# Shaping a nanobody against an Mrr-like domain

A phenylalanine stood out on one helix of the target, amid leucines, isoleucines and lysines. That target was the restriction system protein Mrr-like N-terminal domain-containing protein from Lactobacillales, and the binder was a nanobody. Every structure and outcome here came from a predictive model, with no experimental confirmation.

Target sequence: MIDYKTLRQDKNGIPVRQMYYGIVLKVAIKEKESWTKPNLIDKLKKEVPLPPDLSTFKNPKSKHTIEYLHIDNAIHDLMFRGEAIKHSDRQHYVITDIGKKYIKKMVFILLSMVQSNHK

Starting nanobody: QVQLQESGGGLVQPGGSLRLSCAASGSTSKIDGMGWYRQAPGKQRELVAAITTDGDTRYADSVKGRFTISRDNAKNTVYLQMNSLKPEDTAVYYCTALILLSYSQYWGQGTQVTVSS

Predicted starting complex, target first:
Amino acid sequence: MIDYKTLRQDKNGIPVRQMYYGIVLKVAIKEKESWTKPNLIDKLKKEVPLPPDLSTFKNPKSKHTIEYLHIDNAIHDLMFRGEAIKHSDRQHYVITDIGKKYIKKMVFILLSMVQSNHK
Amino acid sequence: QVQLQESGGGLVQPGGSLRLSCAASGSTSKIDGMGWYRQAPGKQRELVAAITTDGDTRYADSVKGRFTISRDNAKNTVYLQMNSLKPEDTAVYYCTALILLSYSQYWGQGTQVTVSS
Repeated sequence: MIDYKTLRQDKNGIPVRQMYYGIVLKVAIKEKESWTKPNLIDKLKKEVPLPPDLSTFKNPKSKHTIEYLHIDNAIHDLMFRGEAIKHSDRQHYVITDIGKKYIKKMVFILLSMVQSNHK
Repeated sequence: QVQLQESGGGLVQPGGSLRLSCAASGSTSKIDGMGWYRQAPGKQRELVAAITTDGDTRYADSVKGRFTISRDNAKNTVYLQMNSLKPEDTAVYYCTALILLSYSQYWGQGTQVTVSS
């Protein structure tokens, strides 16, 4: 489990969709099999648990919580902009070779950055 | 939380070899990558070598062909084999580990490597 307070947050205190990119891919790379969107979203909510006031928060006109929208938008970006995940059938997703390469690239990029919290 | 402990530093003559070790403890199953930085007096800290949990590696150009990073998965330990050492390799070497999910990077205390006649 990840403490959501360590992630970059929006104005409401909810992790921004970019924080979910690596988490989606890391969850996806551990699965040999495909997974459904509800199952993936459920795994992501368990990896980054939010307190009830944040996990239920929604804009008045939205059918979905802000948490759900950030996760769903991250999945959409990874599929259609990055081609890092794809459908294996109508309801299932798999990580692509591009997605596996992006995880690796992200790890090397982050390792090459000196973090300000090193004392 | 991850704790890192370096060992294997010391004094060596030019052309010699050293093997650095970094043992990880704590939440080690969550580590996505590990690496070695070095910092010489008066210089900025630089990444020397990095390795992912699936074994892919990267090296700084200045050490490529001379240094090898490797991982013992069973011991949660990363090694830096340093061959053909030069005086410009003199630095404090720091182990680092990354947990991608939390964007957290952890550091050891450092080990001194001195290459001198």

Numbering runs sequentially along each chain. At the outset, the nanobody's CDR2 gathered around that phenylalanine, target Phe108, while CDR3 lay across neighbouring hydrophobic residues. Each candidate was made from the baseline, the best design so far, and compared with it.

## 1. Positions 32, 34 and 103

Changing aspartate 32 to asparagine, methionine 34 to valine and tyrosine 103 to isoleucine made binding less likely, by the model. No reliable pose emerged. In CDR1, Asp32 had formed a salt bridge with target Lys26, which neutral asparagine could not reproduce. CDR3's Tyr103 had rested on target Leu7 and Leu110. Either loss may have mattered.

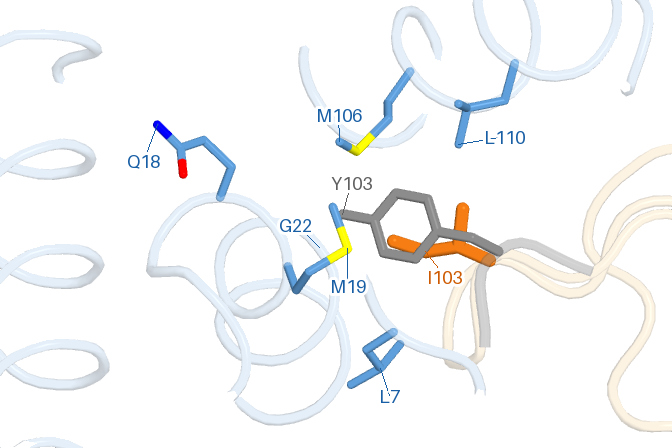
Tyrosine 103 to isoleucine near target Leu7 and Leu110, with the old side chain gray, the new one orange and target residues blue. Throughout, dashed lines are the polar contacts of just the one model drawn; the text counts only contacts that most of the models share.

## 2. Positions 57, 98 and 102

With threonine 57 to asparagine, leucine 98 to isoleucine and serine 102 to proline, the model judged binding less likely. It could not place this candidate with confidence. Leu98 had covered target Val107, Leu110 and Leu111, and Ser102 had met target Ile2. Proline restricts the backbone and might have reshaped CDR3.

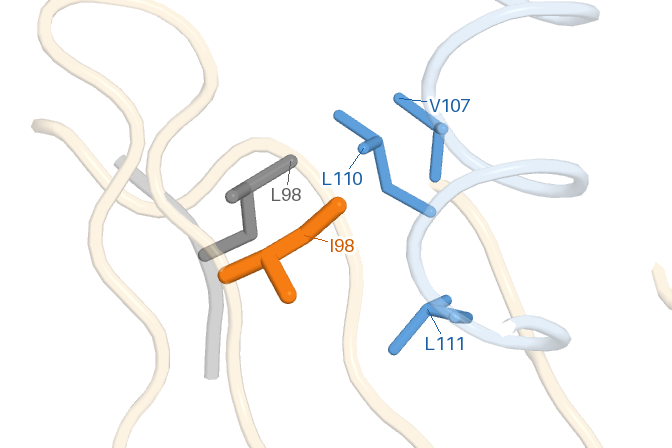
Leucine 98 to isoleucine beside target Val107, Leu110 and Leu111.

## 3. Positions 34, 54 and 101

Methionine 34 to phenylalanine, aspartate 54 to tryptophan and leucine 101 to phenylalanine gave a candidate more likely to bind, by the model. Where Asp54 had only grazed target Lys104, CDR2's new tryptophan lay against Ile29, Lys104 and Val107. In CDR3, Phe101 kept leucine's partners and added target Gly22 and Ile103, while neighbouring Leu100 gained a backbone hydrogen bond to target Lys26. Position 34 stayed peripheral, so the broad rings at 54 and 101 probably helped by covering nonpolar surface. All three edits entered the baseline.

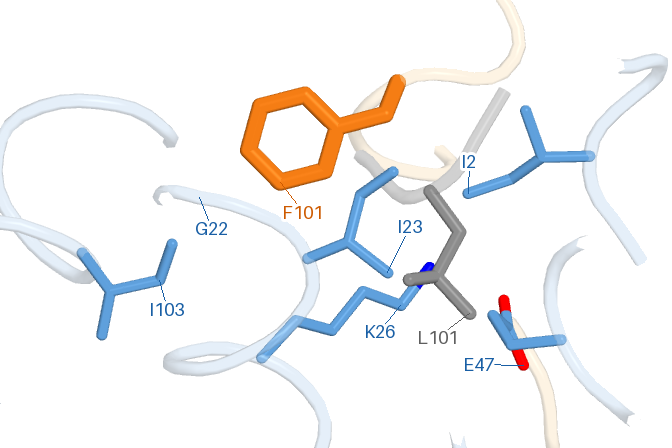
Leucine 101 to phenylalanine among target Ile2, Gly22, Ile23, Lys26 and Ile103.

## 4. Positions 99, 101 and 103

Isoleucine 99 to threonine, phenylalanine 101 to leucine and tyrosine 103 to phenylalanine lowered the predicted likelihood of binding. Leu101 touched target Glu47 but gave up Ile2, Gly22 and Ile103, suggesting that it filled the space less well than the ring. The nanobody's Leu100 also lost its hydrogen bond.

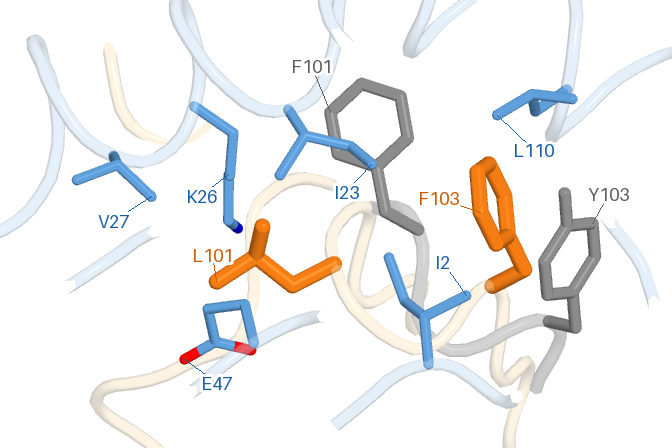
Phenylalanine 101 to leucine and tyrosine 103 to phenylalanine near target Ile23, Lys26 and Leu110, with the old binder laid onto the new pose.

## 5. Positions 54 and 58

After tryptophan 54 to phenylalanine and arginine 58 to leucine, binding was far less likely, by the model. The pose became uncertain. A smaller ring may not have spanned target Ile29, Lys104 and Val107, though replacing Arg58, which had leaned on target Phe108, could also have contributed.

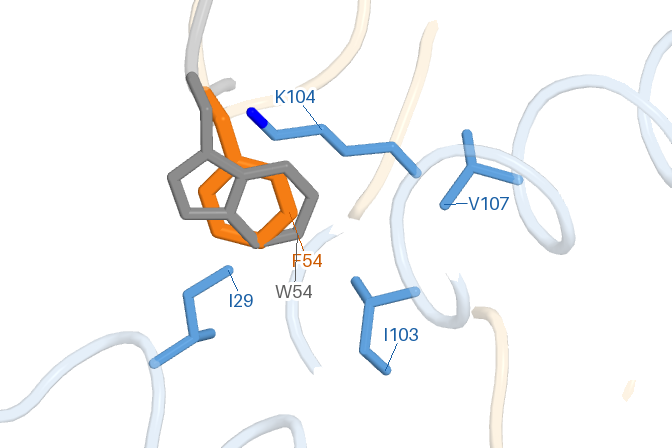
Tryptophan 54 to phenylalanine beside target Ile29, Lys104 and Val107.

## 6. Positions 54, 98 and 99

The model rated tryptophan 54 to leucine, leucine 98 to methionine and isoleucine 99 to glutamine far less likely to bind. No dependable arrangement remained. Leucine lacked tryptophan's broad face, and flexible methionine may have sat poorly against target Leu110 and Leu111.

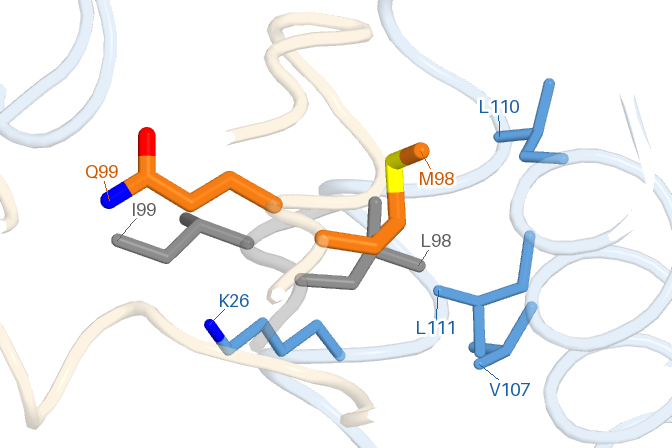
Leucine 98 to methionine and isoleucine 99 to glutamine near target Lys26, Val107, Leu110 and Leu111.

## 7. Positions 34, 105 and 106

Phenylalanine 34 to valine, glutamine 105 to leucine and tyrosine 106 to glutamate left binding about as likely, by the model. Leu105 reached target Val114, but position 34 still only brushed target Leu111, and position 106 made no lasting contact. These seemed tolerant margins of the interface, and the baseline stayed.

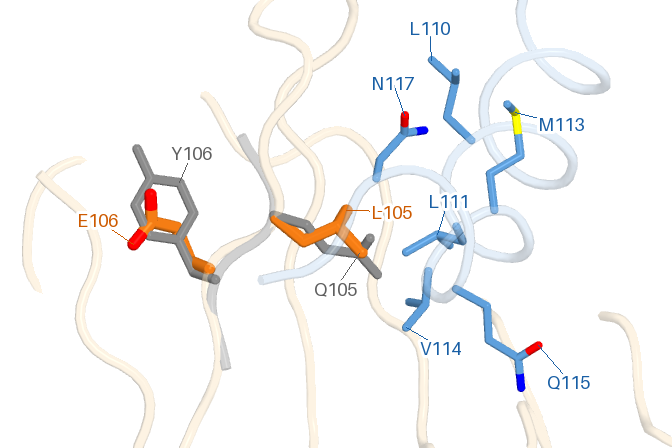
Glutamine 105 to leucine and tyrosine 106 to glutamate near target Leu110, Val114 and Gln115.

## 8. Positions 33 and 56

With glycine 33 to aspartate and aspartate 56 to threonine, predicted binding became far less likely. The model found no convincing pose. Gly33 had sat near target Val107 and Leu111, plausibly a poor place for a charge. Asp56 had touched target Phe108 and formed a salt bridge with Lys104, but the two edits' effects could not be separated.

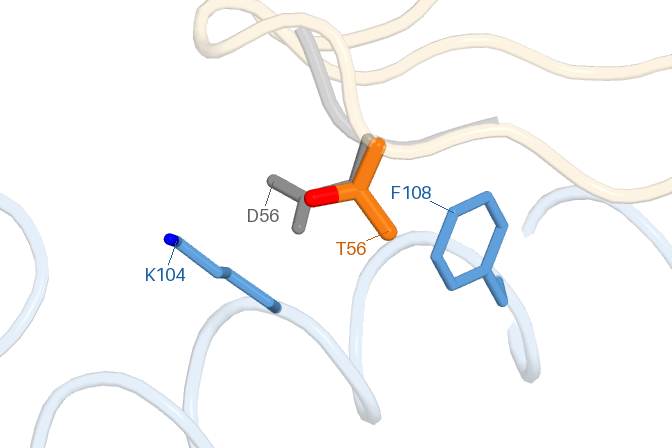
Aspartate 56 to threonine near target Lys104 and Phe108, with the variant laid onto the earlier design's pose.

## 9. Positions 50, 98 and 100

Alanine 50 to valine, leucine 98 to phenylalanine and leucine 100 to tyrosine made the nanobody far less likely to bind, by the model. Its placement was unresolved. Each edit enlarged a residue already touching the target helix that ran from Ile103 through Leu111, so crowding was a reasonable suspect.

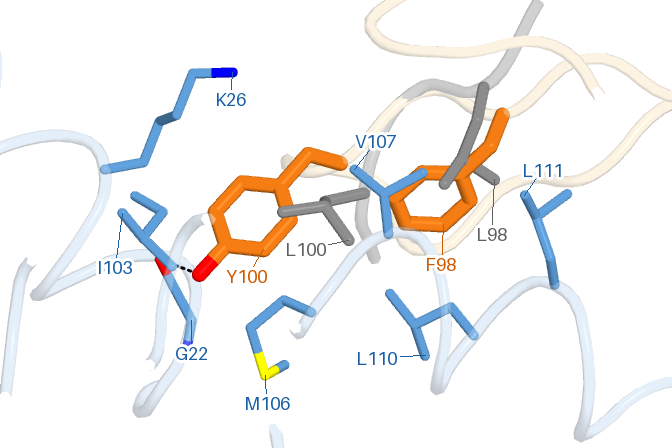
Leucine 100 to tyrosine and leucine 98 to phenylalanine near target Ile103, Met106, Val107 and Leu111.

## 10. Positions 30, 98 and 103

Lysine 30 to aspartate, leucine 98 to valine and tyrosine 103 to lysine raised the predicted likelihood of binding. The CDR1 edit removed a positive charge near target Lys26 and Lys30, perhaps easing repulsion. Val98 let go of target Val107 but held Leu110 and Leu111, and position 103 still touched target Thr6. Elsewhere, Phe101 gained target Met106, and framework Leu47 reached target Leu111. The baseline took all three edits.

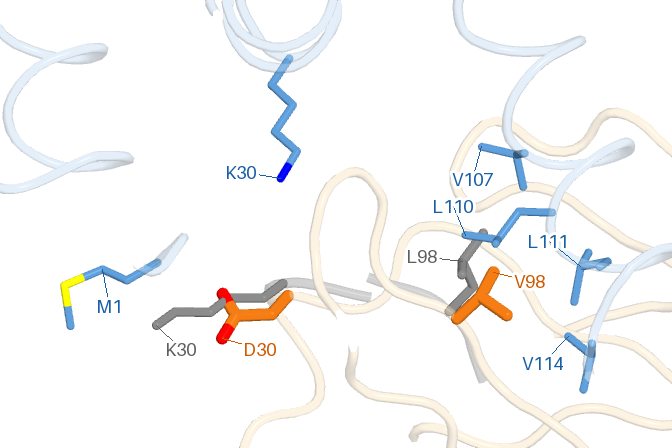
Leucine 98 to valine and lysine 30 to aspartate near target Met1, Lys30, Leu110 and Leu111.

## 11. Positions 54, 58 and 99

A candidate with tryptophan 54 to aspartate, arginine 58 to lysine and isoleucine 99 to threonine was less likely to bind, by the model. Asp54 formed a salt bridge with target Lys104 but abandoned Ile29 and Val107, while Lys58 still met target Phe108. The charge pair apparently could not repay the lost packing, and Leu100's hydrogen bond disappeared too.

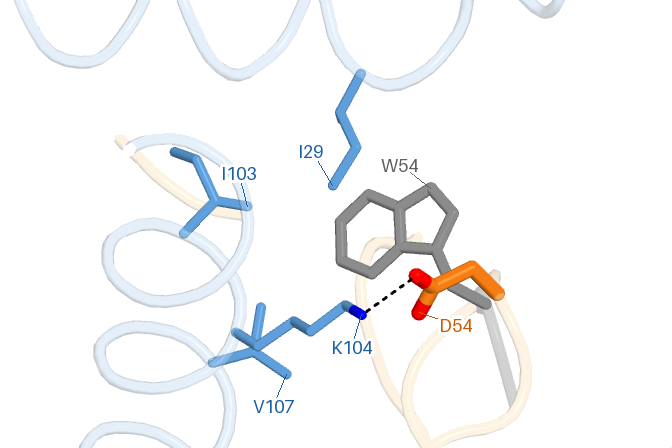
Tryptophan 54 to aspartate beside target Ile29, Lys104 and Val107.

## 12. Positions 30 and 51

The model found binding less likely after aspartate 30 to tryptophan and isoleucine 51 to histidine. Trp30 spread over target Met1, Ile2 and Glu47 and made a backbone hydrogen bond with Lys26. However, the nanobody's Leu100 and Phe101 both lost their hold on that lysine, and His51 made no steady contact. New surface at the rim may have come at CDR3's expense.

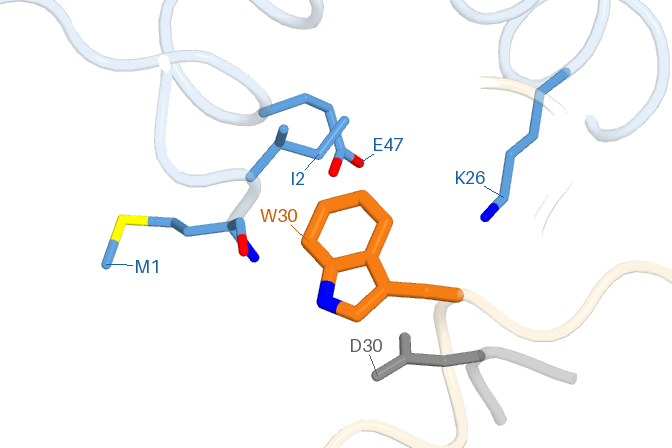
Aspartate 30 to tryptophan near target Met1, Ile2, Lys26 and Glu47.

## 13. Positions 34, 99 and 100

Phenylalanine 34 to tyrosine, isoleucine 99 to methionine and leucine 100 to isoleucine left the nanobody less likely to bind, by the model. Positions 34 and 99 remained marginal. Ile100 added target Leu110 but lost the hydrogen bond to Lys26, perhaps because branching close to the backbone shifted the loop.

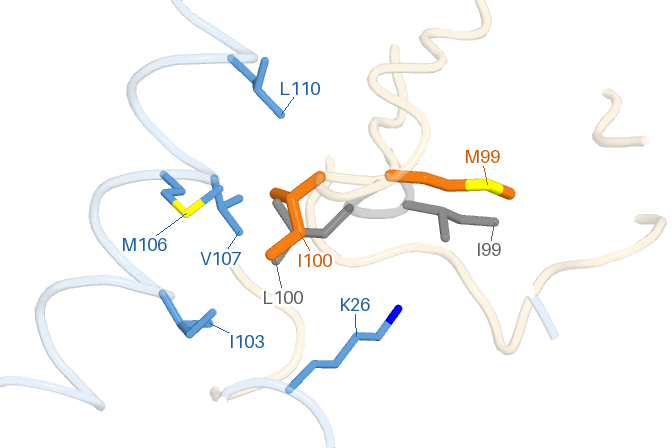
Leucine 100 to isoleucine and isoleucine 99 to methionine near target Lys26, Met106 and Leu110.

## 14. Positions 56 and 99

With aspartate 56 to serine and isoleucine 99 to valine, binding was more likely, by the model. Ser56 still touched target Lys104 and Phe108 without the salt bridge, which therefore looked dispensable. Val99 barely met the target, like its predecessor, while the nanobody's Asp30 gained a hydrogen bond to the backbone of target Met1. The contacts offered no clear explanation. Both edits joined the baseline.

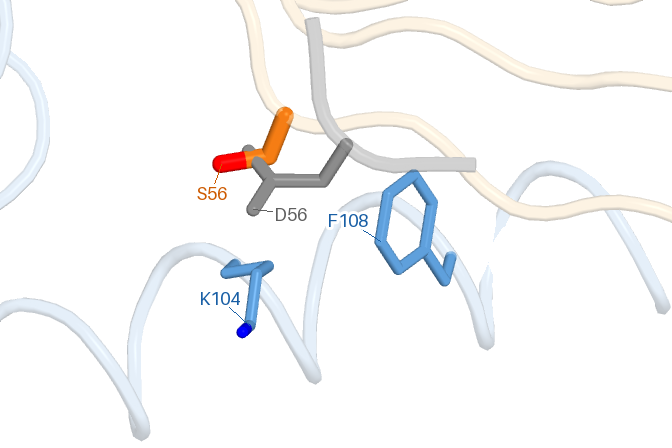
Aspartate 56 to serine beside target Lys104 and Phe108.

## 15. Positions 31, 51 and 101

Isoleucine 31 to threonine, isoleucine 51 to leucine and phenylalanine 101 to isoleucine made binding less likely in the prediction. Ile101 kept target Ile23 and reached Ile2 and Leu7, but left Gly22, Lys26, Ile103 and Met106. Again, an aliphatic side chain seemed a poor substitute for the ring. Position 31 also lost its backbone hydrogen bond to target Lys30.

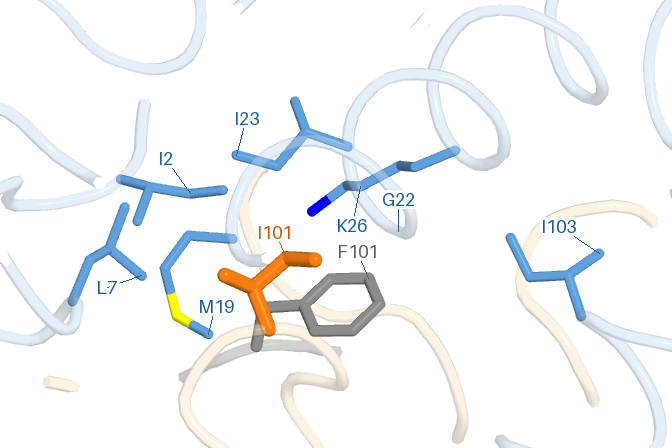
Phenylalanine 101 to isoleucine among target Ile2, Leu7, Gly22, Ile23 and Ile103.

## 16. Positions 31, 58 and 100

By the model, isoleucine 31 to glutamine, arginine 58 to leucine and leucine 100 to phenylalanine made binding far less likely. Leu58 still met target Phe108, but the backbone hydrogen bonds from positions 31 and 100 vanished. Phe100 traded target Val107 for Gly22 and Leu110, while Phe101 lost target Ile103, suggesting that the adjacent rings competed for room.

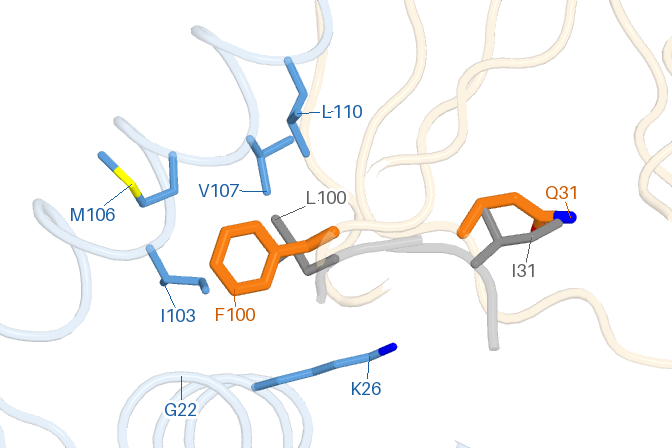
Leucine 100 to phenylalanine and isoleucine 31 to glutamine near target Gly22, Lys26, Ile103 and Met106.

## What the predictions favored

Candidate 14 was the overall best, carrying the edits of candidates 3 and 10 along with its own. By the model, it was far more likely to bind than the starting nanobody, with a moderately confident interface.

Final nanobody: QVQLQESGGGLVQPGGSLRLSCAASGSTSDIDGFGWYRQAPGKQRELVAAITTWGSTRYADSVKGRFTISRDNAKNTVYLQMNSLKPEDTAVYYCTAVVLFSKSQYWGQGTQVTVSS

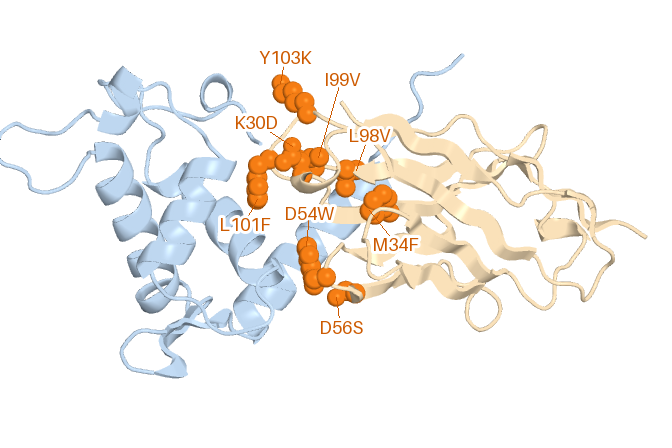
The whole final complex, with the target pale blue, the binder pale orange and side chains that differ from the start as orange spheres.

Because edits always came in groups, each preference remained an inference. The predictions favored broad aromatics at two nanobody positions: tryptophan at 54, over target Ile29, Lys104 and Val107, and phenylalanine at 101, against target Gly22, Ile23 and Ile103. Leucine suited 100, with its backbone bonded to target Lys26, and compact valine suited 98, against target Leu110 and Leu111.

Around this core, the favored design cradled target Phe108 with Ala50, Thr52, Ser56 and Arg58, and paired Asp32 with target Lys26 and Lys30. The predictions argued against shrinking the rings at 54 or 101, adding bulk at 98 or 100, putting a charge at 33, or gaining peripheral contacts at the cost of the backbone hydrogen bond at 100.